The target is a sporulation protein from Evtepia gabavorous, possibly a single domain of it: MKLILQSTLRSLGITEKYAGFSLAVTAISLCFERPSRLRSVTKEVYWETAELHGCNRSDVERNIRTVIHHAWKVNRPGLQALSEYPLLAPPSVSDFLQIMVSHLKKAMLPIQGTNAG

The starting nanobody, numbered sequentially along its chain rather than by an antibody scheme: QVQLVESGGGLVQPGGSLRLSCAASGFTVDLLSMAWFRQAPGKEREGVSWLNGDTDSTTYVDSVKDRFTISRHNANNTVYLQMNMLKPEDTAIYYCAAAGHYRNDLSPETFRYWGQGTQVTVSS

All structures and effects on binding described here are computed, not measured.

## Y102Q/Y113K

In the binder's CDR3, Y102 grazes the target's S22, while Y113 lies against target L52 and hydrogen-bonds to the backbone of E51. What happens when these tyrosines become glutamine and lysine?

The mutant is predicted to bind far more tightly and becomes the parent sequence. Q102 still only grazes S22, while K113 forms a salt bridge with target E48 and rests against E51 and L52. The pose shifts, bringing binder V2, G26 and T28 to target E48, R37 and M1, though binder D54 and R112 lose some contacts. Lysine plausibly suits this acidic patch, but the paired mutations cannot be credited separately.

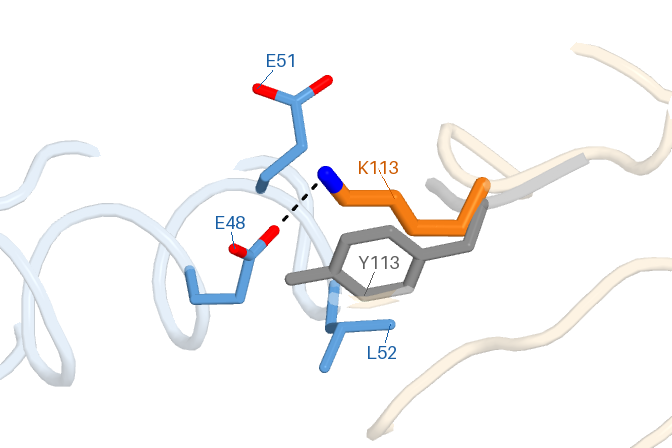
Y113K near target E48, E51 and L52, with the old binder laid onto the new pose, the old side chain gray, the new one orange and target residues blue. Each close-up shows one of several predicted models, with close polar atoms joined by dashes; the text goes by what most predictions agree on, which may be fewer bonds.

## R112Q

The binder's R112, also in CDR3, leans on the target's E51. Can a neutral glutamine take its place?

Predicted binding is greatly reduced, and the model finds no reliable placement for the binder. The lost packing contact alone does not explain so large a drop.

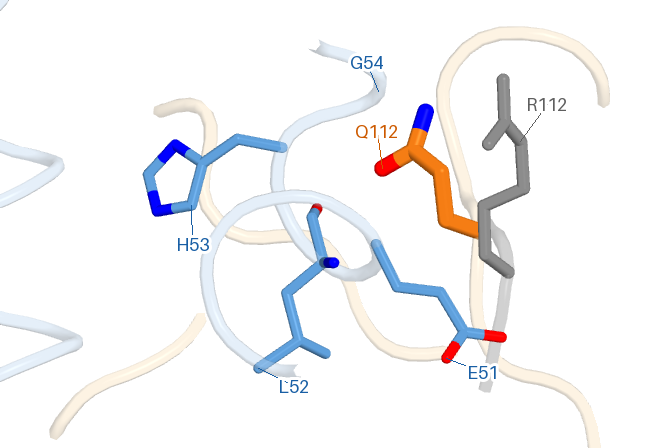
R112Q beside target E51, L52, H53 and G54.

## T28G/L32F

In CDR1, T28 touches the target's M1 and hydrogen-bonds through its backbone to S29, while L32 sits against target T26 and L52. How does the loop take losing one side chain and enlarging another?

This mutant scores far below the parent sequence, with no dependable pose. Glycine may loosen the loop, or phenylalanine may crowd its site; either could be responsible.

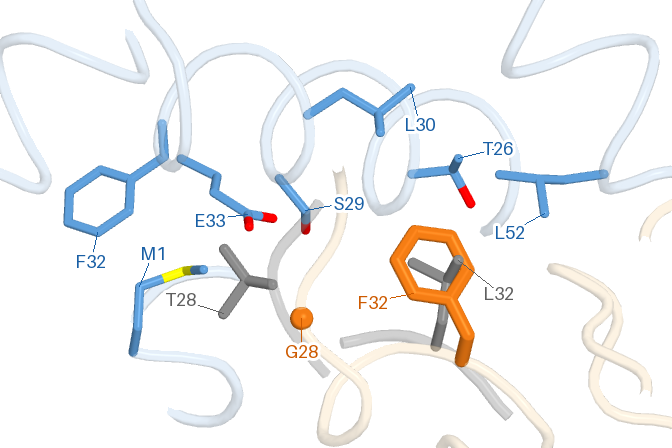
T28G/L32F with target M1, T26, S29, L30, F32, E33 and L52.

## R112N

Asparagine is one carbon shorter than glutamine. What does it do in place of the binder's R112, against target E51?

Predicted binding is essentially unchanged, and the parent sequence is kept. N112 still touches E51, so a positive charge seems unnecessary here. The contacts leave unexplained why the two amides fare so differently.

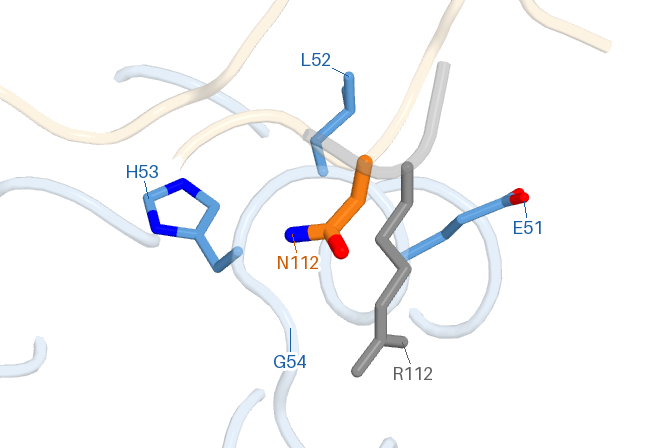
R112N beside target E51, L52, H53 and G54.

## G26S

The backbone of G26, in the binder's CDR1, hydrogen-bonds to the target's R37. Does it matter if this position gains a small side chain?

By the model, the mutant is far less likely to bind, and its pose is uncertain. Glycine can adopt backbone angles that strain other residues, and the approach to R37 may depend on them.

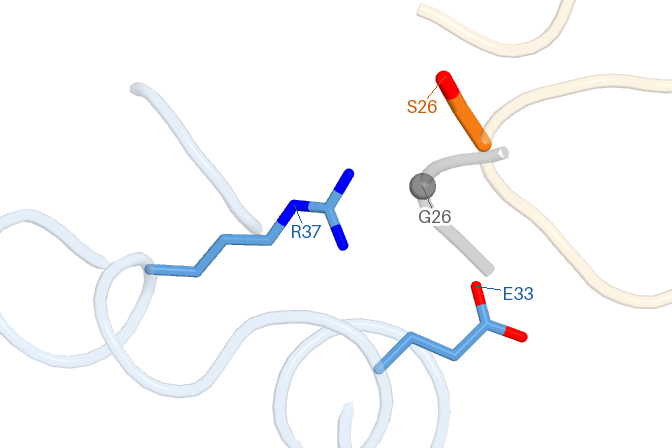
G26S near target E33 and R37.

## D30S/K113Y

The binder's D30, in CDR1, lies against target K2 and hydrogen-bonds to it through both backbone and side chain. Binder K113 pairs with target E48. What follows from making both positions neutral?

The mutant is predicted to bind more weakly. S30 keeps the backbone bond but loses the side-chain one, and Y113 trades the salt bridge for a hydrogen bond to the backbone of target E51. The pose moves: CDR1 finds new contacts, but binder V2, G26 and T28 leave target E48, R37 and M1. Either mutation could account for the decline.

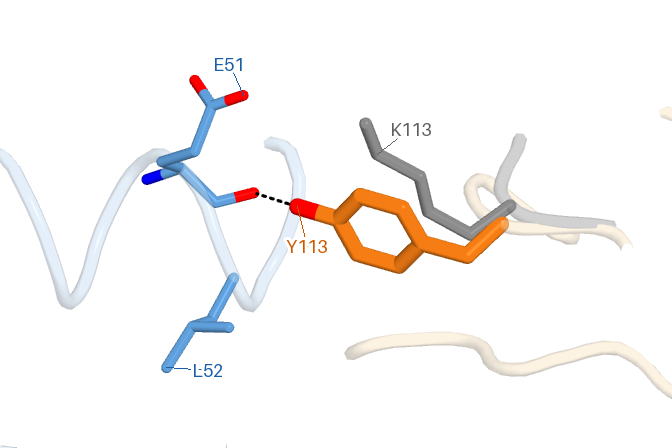
K113Y near target E51 and L52, with the old binder laid onto the new pose.

## G26R

Binder G26 bonds to target R37, with the acidic E33 nearby. How does a long, positive arginine fare here?

It scores far below the parent sequence and yields no trustworthy complex. Repulsion from R37 is possible, but neutral serine also did badly, so losing glycine is the simpler explanation.

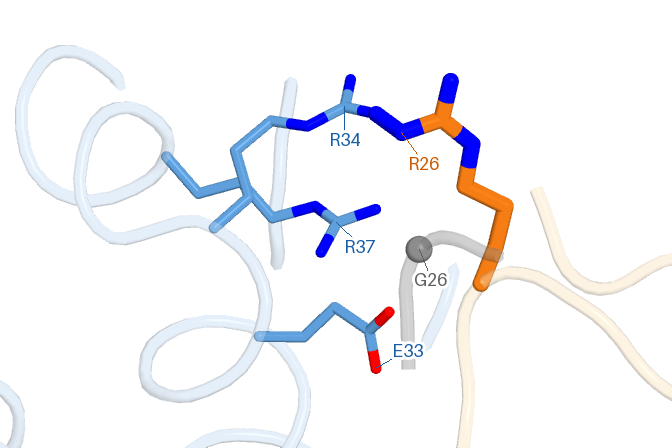
G26R near target E33, R34 and R37.

## G100T

G100, in the binder's CDR3, makes a backbone-to-backbone hydrogen bond with the target's L52. What is the effect of threonine, which branches next to the backbone?

The mutation is expected to hurt badly, leaving the binder without a convincing position. Two backbones this close probably leave little room for a branched side chain.

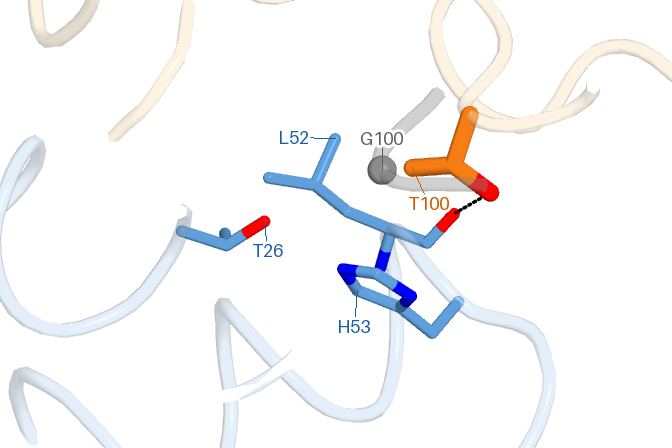
G100T near target T26, L52 and H53.

## G26P

Proline would stiffen CDR1 where binder G26 meets target R37. What does rigidity do to this contact?

Predicted binding is sharply reduced, and no pose is well supported. Proline restricts backbone angles more than any other residue, so the result fits the idea that this spot needs glycine's freedom.

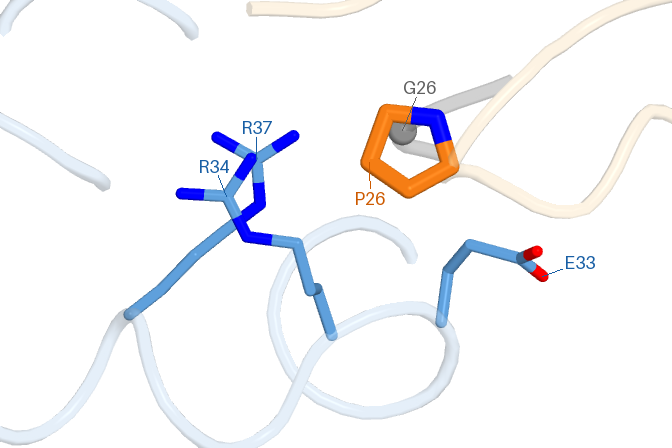
G26P near target E33, R34 and R37, with the mutant laid onto the earlier design's pose.

## D30E

Binder D30 holds the target's K2 through packing and hydrogen bonds. What changes if the acid is one carbon longer?

The mutant is predicted to bind more tightly and becomes the new parent sequence. E30 preserves the bonds to K2 and also lies against target M1. The extra length probably lets it cover more of the target's first residues without giving up its hold on their backbone.

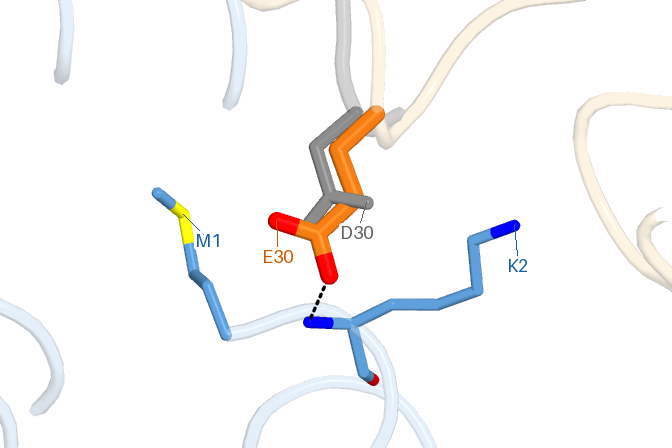
D30E beside target M1 and K2.

## L31V

L31, in the binder's CDR1, nestles among target M1, K2, L5, V25 and S29. Does a smaller hydrophobic residue serve as well?

The mutant is less likely to bind, by the model. V31 no longer reaches L5. Binder T28 and D54 also lose backbone hydrogen bonds to target S29 and Q6, and binder L32 leaves target T26. Leucine's reach appears to seat the surrounding interface.

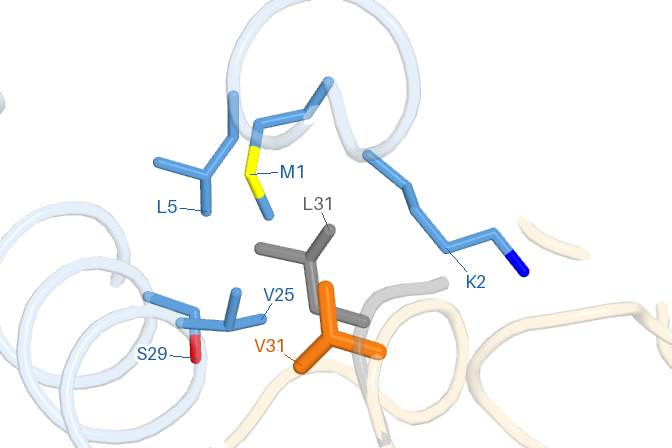
L31V among target M1, K2, L5, V25 and S29.

## G26L/N52E

Here leucine replaces binder G26, the partner of target R37, and glutamate replaces N52, a CDR2 residue that only brushes target K2. What comes of adding an acid near that lysine together with bulk in CDR1?

The pair scores far below the parent sequence, and the model cannot place it with confidence. Given the other mutants at position 26, G26L is the likelier cause, but the effect of N52E remains unknown.

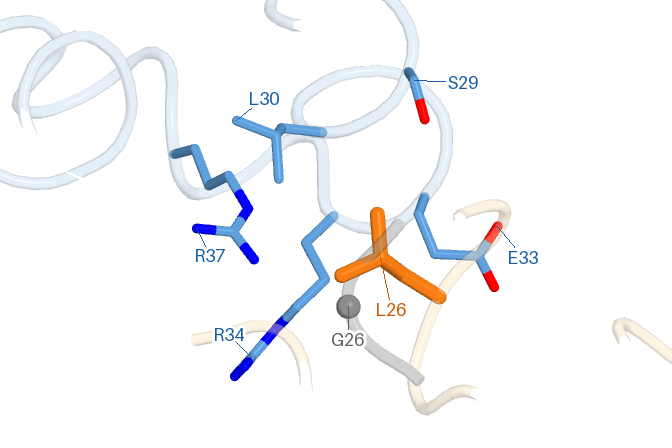
G26L near target S29, L30, E33, R34 and R37, with the mutant laid onto the earlier design's pose.

## E30V

Binder E30 spans the target's M1 and K2 and hydrogen-bonds to the K2 backbone. Can a nonpolar valine do this job?

Predicted binding is reduced. V30 still touches K2 and keeps the bond made by its own backbone, but loses the side-chain bond and the M1 contact. Both length and a hydrogen-bond acceptor seem useful here.

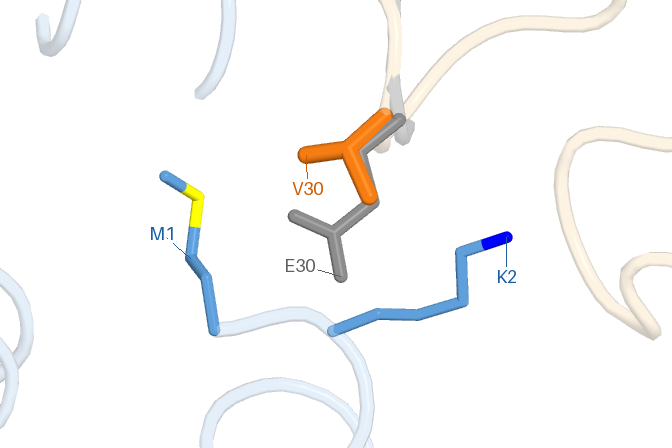
E30V beside target M1 and K2.

## Q102Y

Binder Q102 makes only glancing contact with target S22. What happens if the original tyrosine returns?

Predicted binding is improved, and the mutation is carried forward. Y102 now settles against target F21 and S22, where its ring probably covers more surface than glutamine can. This suggests that Y113K drove the first mutant's gain.

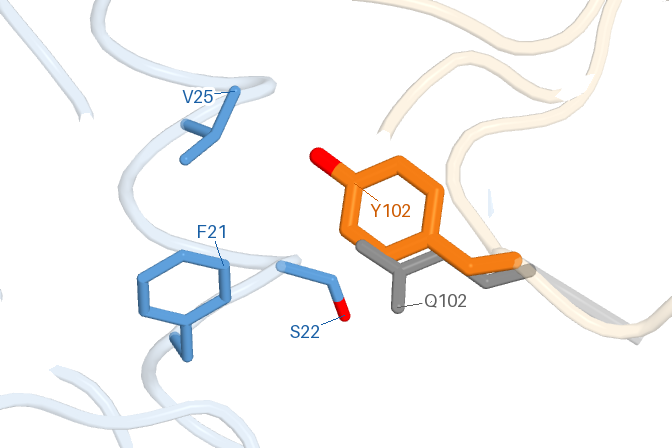
Q102Y near target F21, S22 and V25.

## G100T/R103K

Binder G100 bonds to the backbone of target L52, whereas R103, further along CDR3, has no consistent partner. Does threonine at position 100 behave differently alongside lysine at 103?

The mutant is far less likely to bind, by the model, and has no credible pose. G100T did the same alone, so it probably suffices to explain this result, and R103K brings no rescue.

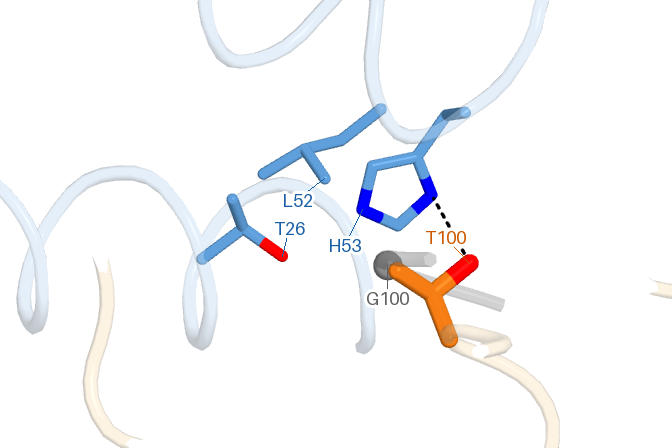
G100T near target T26, L52 and H53.

## H101I

H101, in the binder's CDR3, lightly touches the target's H53. What does a branched, hydrophobic isoleucine make of this contact?

The mutant is predicted to bind far more weakly. I101 does press against H53, and binder F27 gains contacts with target T26, S29 and L30. However, binder V2 leaves target E48, and binder T28 loses target M1 and its backbone bond to S29. The closer local fit may displace more valuable contacts elsewhere.

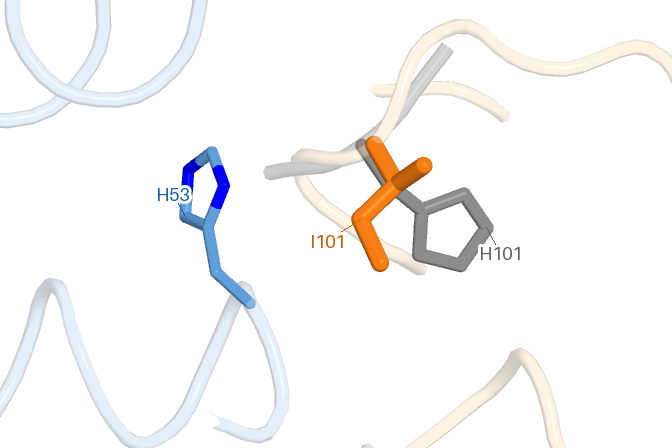
H101I beside target H53.

## What the target favors

The best design carries D30E/Y113K and scores far above the starting nanobody, with a confidently modelled interface: QVQLVESGGGLVQPGGSLRLSCAASGFTVELLSMAWFRQAPGKEREGVSWLNGDTDSTTYVDSVKDRFTISRHNANNTVYLQMNMLKPEDTAIYYCAAAGHYRNDLSPETFRKWGQGTQVTVSS

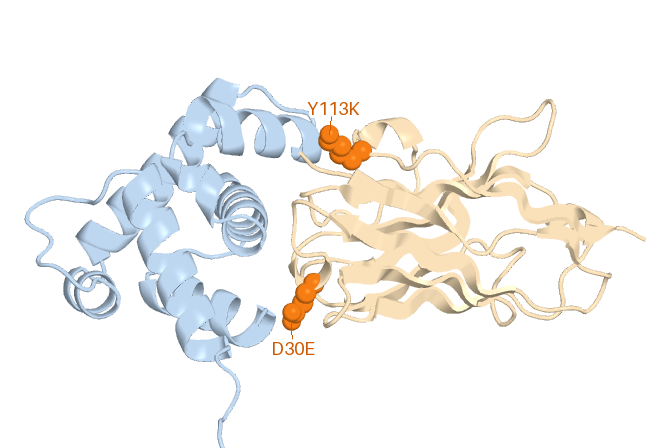
The final complex, with the target pale blue, the binder pale orange and side chains that differ from the start as orange spheres.

The predictions favor a binder that meets both charged patches and the surface between them. At the target's N-terminus, they prefer glutamate at binder position 30, reaching M1 and K2, and leucine at 31, reaching L5 and V25. At the acidic patch, they point to lysine at binder position 113, which pairs with target E48 and E51 in the final model. Tyrosine at binder position 102 suits target F21 and S22. Binder D54 and D56 form salt bridges with target R10 and K2, and binder L32 rests on target T26 and L52, though none of these is tested alone.

The predictions also favor keeping glycine at binder positions 26 and 100, whose backbones bond to target R37 and L52. They argue against valine at 30 or 31, isoleucine at 101, the T28G/L32F pair, and glutamine at 112, where arginine or asparagine is tolerated. A new contact is expected to help only if the rest of the interface stays well seated.